Scientist: The target is an anti-sigma factor antagonist from Leptospiraceae, possibly just one domain, and the binder is an 86-residue minibinder.

Target: MENFNTEILTEGTTCTIRIQGSISLKNAFALKELIIKKHGEGFTEIILDFSGDAYLDSSGIGAIFNSQKYVTERNGSLKLKNISRDVMTILKIANLDKHLDIIR

Starting binder: EEEEEEEEEEEESIEELKKELREVLPELKKLEDKFGPFIKRFIESVEEMLDMDGGEFFDKYADPEDFKIFLKIALKIFKSLLKYLQ

Predicted starting complex, target first:
């Protein structure tokens, strides 16, 4: 029972996971587990879509980095879409945005 | 230049990372009152990380390197926020 919901859209080898709700330490590993599962199903490009009022804290950002490490080590890619203004500001202040593949 | 400090980044233990976070956390909490609930969420996330027993957590999730990444990201964010908000 995590505090976020997902809507999944697949096209070819691309899996887009739209996230709704908050990602905290308690559910951050569930997000990584879902990404691992989709990668294991053959999706080499994973897109996380935060357009659904998703909130990220430092745990959520950490989970994204953990997931990116997992996927890129296994010849995939993780991309982020619709990052909120507040989170983007934090990423830029910390110079973390340049280490992520943010497509909008 | 600014990248020199990051090139000194060596492998740090979980306990060393937690120590650094405990050192910056009080200063960040002073800023919580100024910037409201958005910063509060980040502080609460770090407090949860600091309370977590690594052994018990890793039995569930089976990867201590994931926890180190959580701590490293939190520390980078906190140090950068303190510098930005001076």
């Amino acid at each position: 029972m995590e505090n976020f919901n997902t809507e999944i859209l697949t096209e070819g080898t691309t899996c887009t996971i739209r996230i709704q709700g908050s990602i905290s330490l308690k559910n951050a590993f569930a997000l990584k587990e879902l990404i691992i599962k989709k990668h294991g199903e053959g999706f080499t490009e994973i897109i996380l879509d935060f357009s659904g009022d998703a909130y990220l804290d430092s745990s959520g950002i950490g989970a994204i980095f953990n997931s990116q490490k997992y996927v890129t080590e296994r010849n995939g890619s993780l991309k982020l879409k619709n990052i909120s203004r507040d989170v983007m500001t934090i990423l830029k202040i910390a110079n973390l945005d340049k280490h992520l593949d943010i497509i909008r | 230049e600014e990248e020199e400090e990051e090139e000194e980044e060596e492998e740090e233990s979980i306990e060393e990372l937690k120590k650094e976070l405990r050192e910056v956390l009080p200063e960040l909490k002073k800023l919580e009152d100024k910037f409201g609930p958005f910063i509060k969420r980040f502080i609460e996330s770090v407090e949860e990380m600091l309370d977590m027993d690594g052994g018990e957590f890793f039995d569930k999730y089976a990867d201590p390197e994931d926890f180190k990444i959580f701590l490293k990201i939190a520390l980078k964010i906190f140090k950068s926020l303190l510098k930005y908000l001076q």

What is the site like?

Colleague: Target Ile61, Val87, Ile90, Ile93 and Leu96 form a hydrophobic patch beside polar Asp57 and Ser58. Leu25, Phe29, Lys32 and Asn66 extend the site. Every structure and binding effect here is computed, not measured.

Scientist: The first design combines M49H and S80G. Binder Met49 touches target Ser59, and Ser80 meets target Ile93 and Ala94. Does it retain less affinity than the start?

Colleague: Yes, less is predicted. His49 shifts to target Leu25, and Gly80 only grazes Ile93. Either substitution could be responsible.

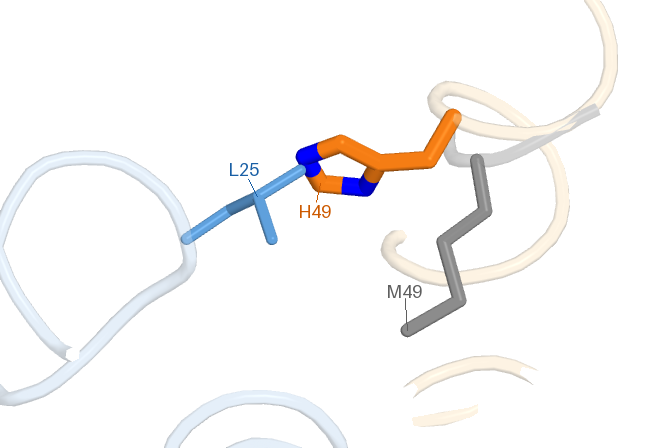
M49H near target Leu25, with the old binder overlaid on the new pose: old side chain gray, new orange, target residues blue. Each close-up shows one of several predicted models, with close polar atoms joined by dashes; the description keeps to bonds found in a majority of the models.

Scientist: Next come R41Y, F42Q and I69H. Arg41 contacts target Ser22 and Tyr55, Phe42 spans Leu56 to Ser58 plus Ile61 and Ile90, and Ile69 meets Asn66. Which way does binding move?

Colleague: Downward, in the prediction. Tyr41 loses a hydrogen bond to target Ser22, while Gln42 and His69 each gain one elsewhere. Gln42 leaves both target isoleucines, and polar bonds may not repay that lost burial.

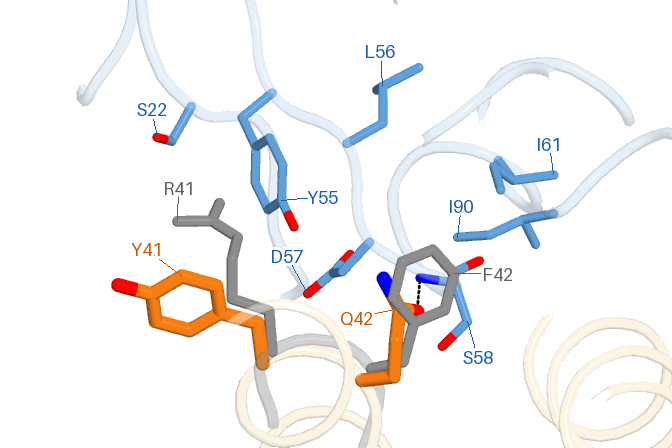
F42Q and R41Y with target Ser22, Tyr55, Asp57, Ser58, Ile61 and Ile90.

Scientist: Take M49H with D66A. Met49 touches target Ser59, and Asp66 pairs with target Lys32 and Asn66. Is this worse at binding?

Colleague: Yes, it is predicted to be worse. His49 hardly reaches Ser59, and Ala66 forfeits the salt bridge to Lys32. That loss plausibly matters, though M49H appears in both this decline and the first.

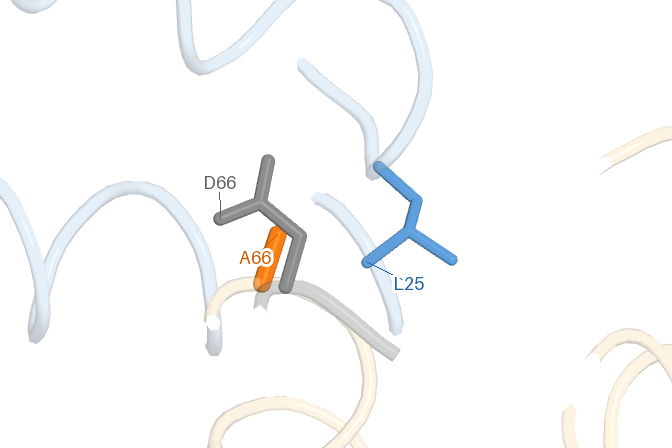
D66A near target Leu25, with the old binder overlaid on the new pose.

Scientist: Suppose the start acquires G36T, Y61L and F70N. Gly36, in a loop, has no lasting contact, Tyr61 meets target Phe29, and Phe70 covers Leu25, Ala28, Phe29, Gly62, Ala63 and Asn66. Where would binding go?

Colleague: Upward, the prediction says, so this becomes the working design. Thr36 and Leu61 make no consistent contact. Asn70 keeps target Gly62 and hydrogen-bonds to Asn66. A small polar residue may suit that spot, but the thinner contacts don't explain the gain.

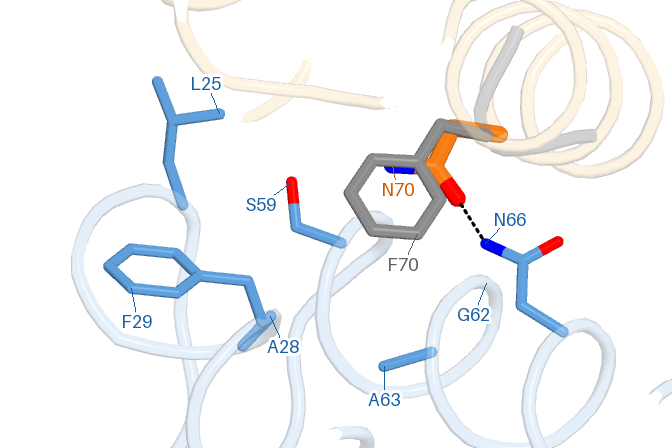
F70N with target Leu25, Ala28, Phe29, Gly62, Ala63 and Asn66.

Scientist: In helix 4, Lys76 lies against target Ala94 and Leu96, and Ser80 against Ile93 and Ala94. What do K76E and S80D do to the complex?

Colleague: They are expected to weaken it. Glu76 loses Leu96, while Asp80 keeps both neighbors. Carboxylates probably resist losing their water against this nonpolar surface.

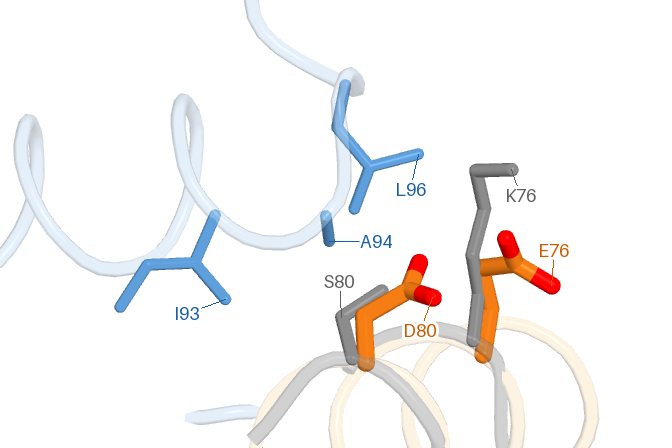
S80D and K76E with target Ile93, Ala94 and Leu96.

Scientist: Do R41K, V46Q and L81K undermine the working design? Arg41 rests on target Tyr55, Val46 brushes Ser58, and Leu81 meets Ile90.

Colleague: Yes, predicted binding falls sharply, and no reliable bound arrangement emerges. A charge beside target Ile90 could be costly, as could a polar residue at 46, but neither is isolated.

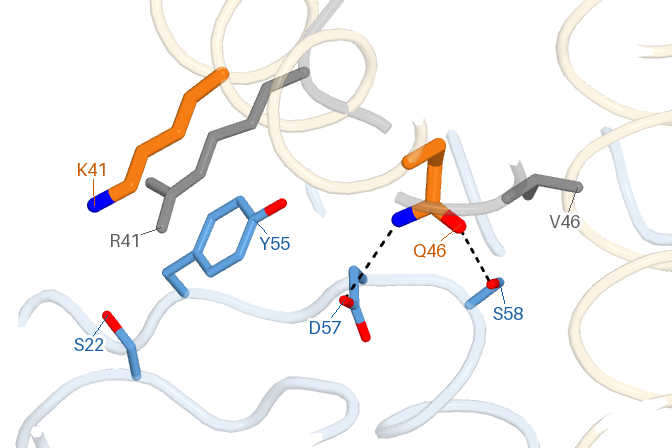
R41K and V46Q with target Ser22, Tyr55, Asp57 and Ser58.

Scientist: Phe42 now touches target Asp57, Ser58, Ile61 and Ile90, and Met52 skims Leu25. Do F42H and M52F leave less affinity?

Colleague: Yes, by prediction. Phe52 settles against Leu25, and His42 hydrogen-bonds to Ser58 but loses both isoleucines. The smaller, more polar ring seems a poor cover for them.

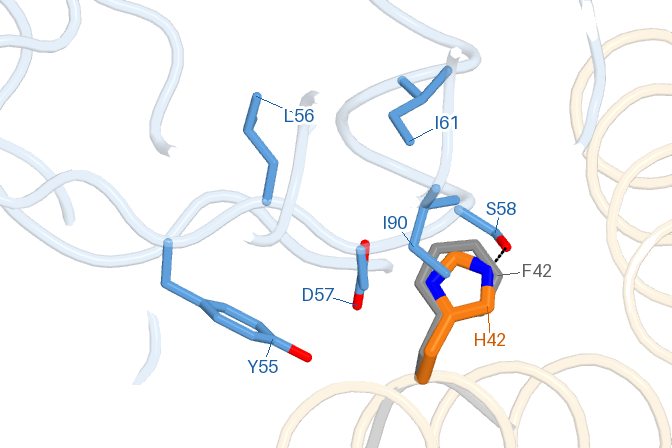
F42H with target Asp57, Ser58, Ile61 and Ile90.

Scientist: Phe38 sits among target Tyr55, Asp86, Val87 and Ile90, Glu65 has no regular partner, and Ser80 meets Ile93 and Ala94. In what direction do F38P, E65D and S80V move binding?

Colleague: Computed binding goes down. Pro38 keeps only target Asp86, Val80 keeps only Ile93, and Asp65 stays unengaged. Proline likely leaves the hydrophobic surface exposed and may strain helix 2.

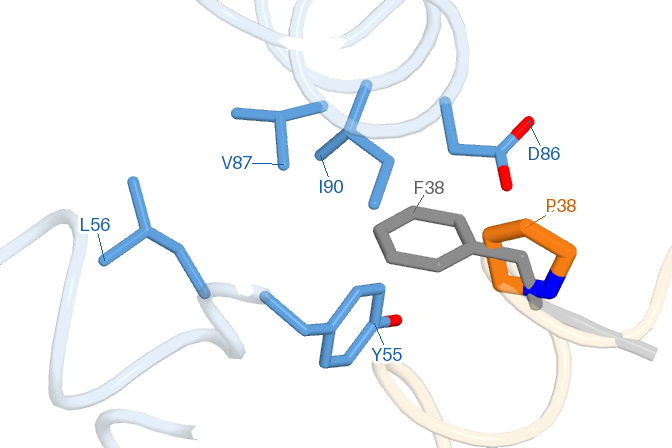
F38P with target Tyr55, Asp86, Val87 and Ile90.

Scientist: Is a design with F38D, F58I and L81H a worse binder? Phe38 has those same neighbors, Phe58 touches target Leu25, and Leu81 touches Ile90.

Colleague: Yes, worse as modelled. Ile58 loses contact, although His81 reaches target Ile90 and Ile93. Asp38 gives up the ring's hydrophobic contacts and approaches target Asp86, where like charges probably repel.

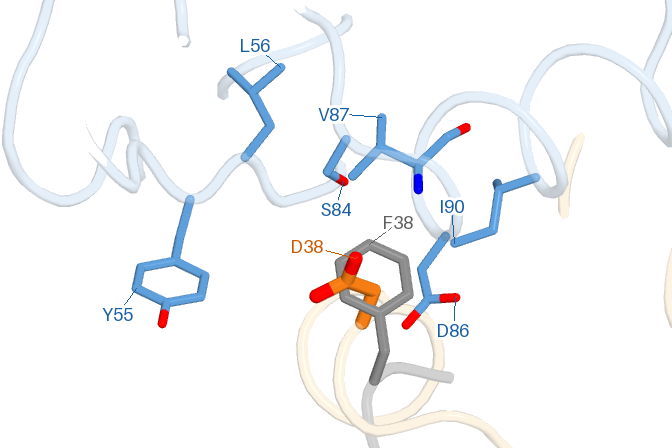
F38D with target Tyr55, Asp86, Val87 and Ile90.

Scientist: If the working design takes K76A and S80G, trimming side chains that meet target Ile93, Ala94 and Leu96, where does binding go?

Colleague: Probably nowhere; the prediction is about flat, and the working design stays. Ala76 and Gly80 make only glancing contact, so the original side chains seem to contribute little. That hints that M49H, or the acids, caused the earlier losses involving these positions.

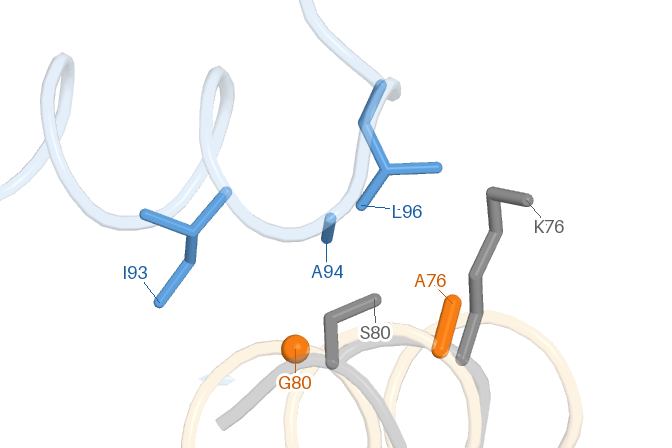
K76A and S80G with target Ile93, Ala94 and Leu96.

Scientist: What do F42N, A74L and I77V do to the complex's strength? Phe42 spans target Asp57, Ser58, Ile61 and Ile90, Ala74 grazes Ser58, and Ile77 meets Ile90 and Leu96.

Colleague: The prediction is a weaker complex. Leu74 reaches target Ser58 and Ser59, but Val77 loses Leu96. Asn42 hydrogen-bonds to Ser58 and abandons both isoleucines, again suggesting that nonpolar coverage matters more.

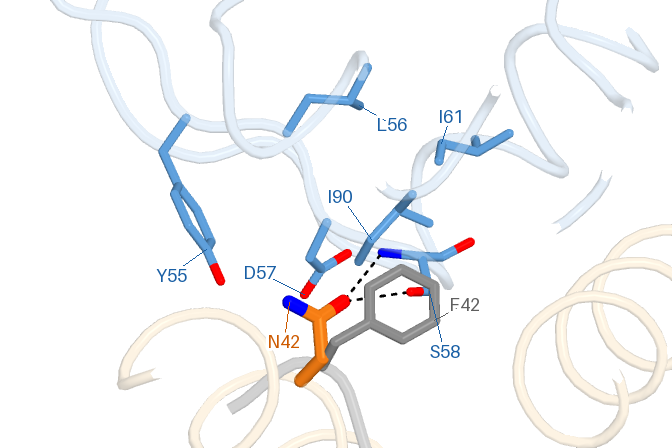
F42N with target Asp57, Ser58, Ile61 and Ile90.

Scientist: Do F42Y and M52Q undermine the working design? Phe42 has the contacts just mentioned, and Met52 only skims target Leu25.

Colleague: No, they are predicted to build on it, and both carry forward. Tyr42 keeps all of phenylalanine's partners, Gln52 rests on Leu25, and binder Ser45 gains hydrogen bonds to target Ser58. Tyrosine may suit a boundary between polar and nonpolar surface, though the two substitutions share the credit.

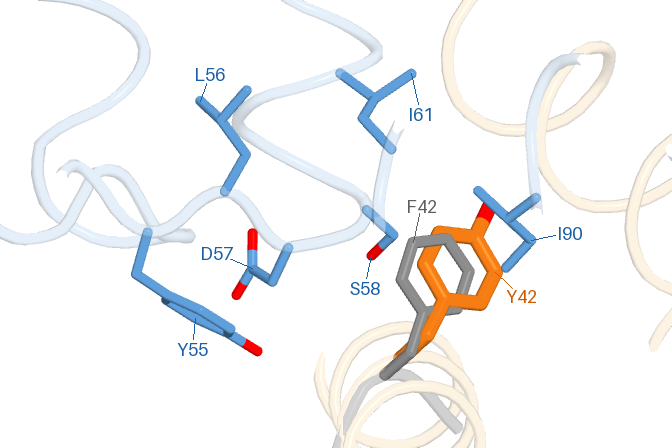
F42Y with target Asp57, Ser58, Ile61 and Ile90.

Scientist: Phe38 still meets target Tyr55, Asp86, Val87 and Ile90, while Glu56 has no stable contact. Is affinity lower with F38L and E56Q?

Colleague: Yes, far lower by prediction, with no trustworthy placement of the binder. Leucine may be unable to replace the broad, flat ring, though E56Q could contribute.

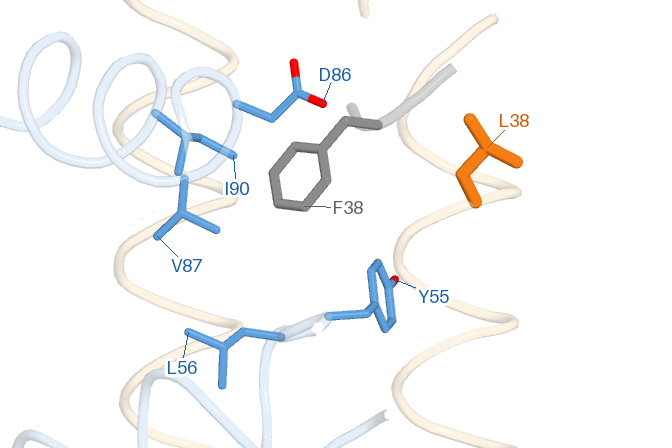
F38L overlaid on the earlier design's pose, with target Tyr55, Asp86, Val87 and Ile90.

Scientist: And which way does binding move when F38L comes with E65D and K76A? Glu65 is unengaged, and Lys76 meets target Ala94 and Leu96.

Colleague: Steeply downward in the prediction, again without a dependable bound structure. The shared F38L is the likely cause, especially since K76A was tolerated earlier.

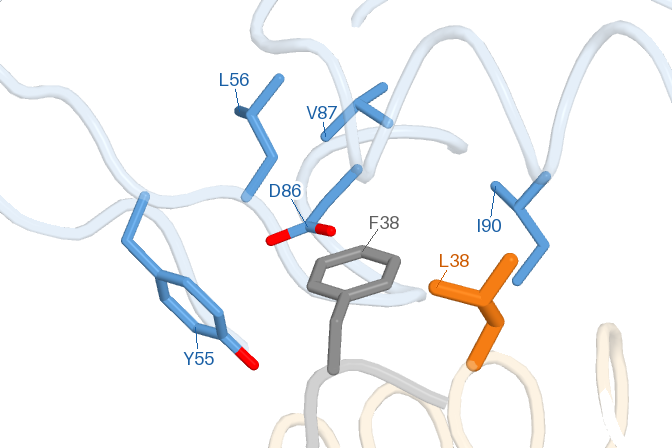
F38L overlaid on the earlier design's pose, near target Tyr55, Asp86, Val87 and Ile90.

Scientist: Keep E65D and K76A, but pair them with L81I, where leucine touches target Ile90 and Ile93. Is that worse than the working design?

Colleague: Yes, predicted binding is worse, though less drastically, which further implicates F38L. Ala76 just brushes target Ala94, and Ile81 loses Ile90 and scarcely reaches Ile93. Isoleucine's branching may fit poorly, but E65D isn't cleared.

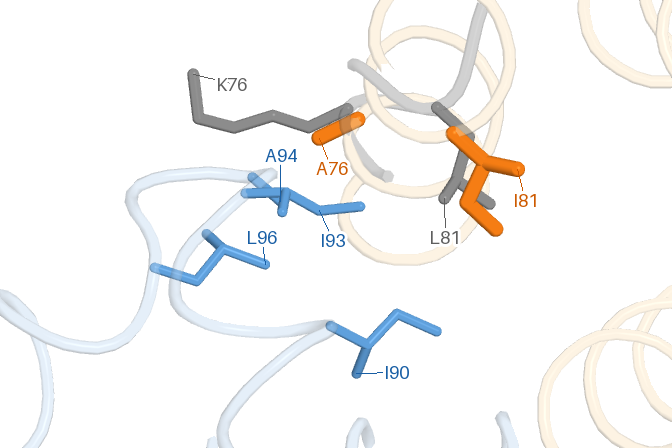
L81I and K76A with target Ile90, Ile93, Ala94 and Leu96.

Scientist: Imagine Y42R, E48V and L61A. Tyr42 covers target Asp57, Ser58, Ile61 and Ile90, Glu48 touches Leu25 near Asp57, and Leu61 now meets Phe29. Where would binding head?

Colleague: Far downward, the prediction indicates. Val48 keeps Leu25 and removes a like-charge pairing, while Ala61 nearly loses Phe29. Arg42 hydrogen-bonds to the backbone of target Leu56 but leaves both isoleucines, probably the main cost.

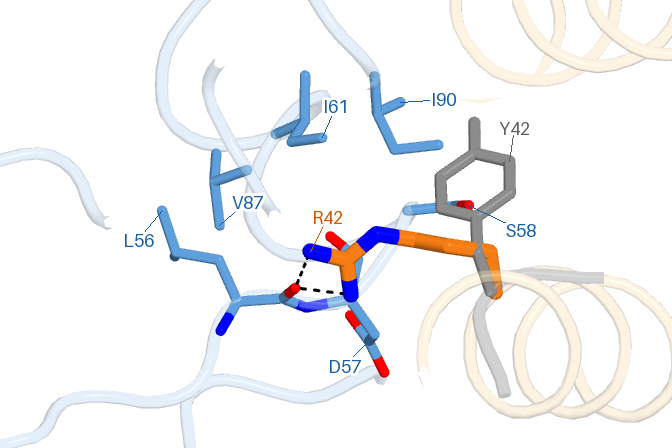
Y42R with target Leu56, Asp57, Ser58, Ile61 and Ile90.

Scientist: Which design is best overall?

Colleague: The one carrying G36T, F42Y, M52Q, Y61L and F70N. It is predicted to bind far better than the start, with a confidently modelled interface.

Final binder: EEEEEEEEEEEESIEELKKELREVLPELKKLEDKFTPFIKRYIESVEEMLDQDGGEFFDKLADPEDFKINLKIALKIFKSLLKYLQ

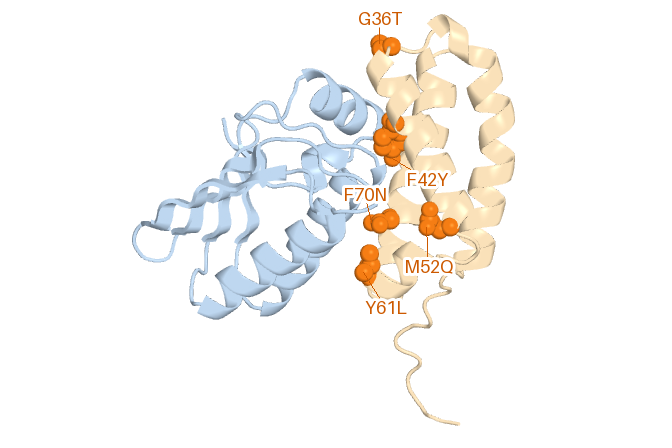
The final complex, with the target pale blue, the binder pale orange and side chains that differ from the start as orange spheres.

Scientist: So what does this target want from a binder?

Colleague: The predictions favor two large aromatics in helix 2: Phe38 against target Tyr55, Val87 and Ile90, and tyrosine or phenylalanine at 42 over target Ile61 and Ile90. In helix 4, Ile77 and Leu81 extend that hydrophobic cover. The favored polar contacts join binder Ser45 to target Ser58, binder Asp66 to target Lys32, and binder Asn70 to target Asn66.

Positions 76 and 80 tolerate trimming, but acids there look unfavorable. The predictions also argue against replacing Phe38, even with leucine, and against trading the ring at 42 for hydrogen bonds. Since substitutions always come in groups here, each single-position preference remains an inference.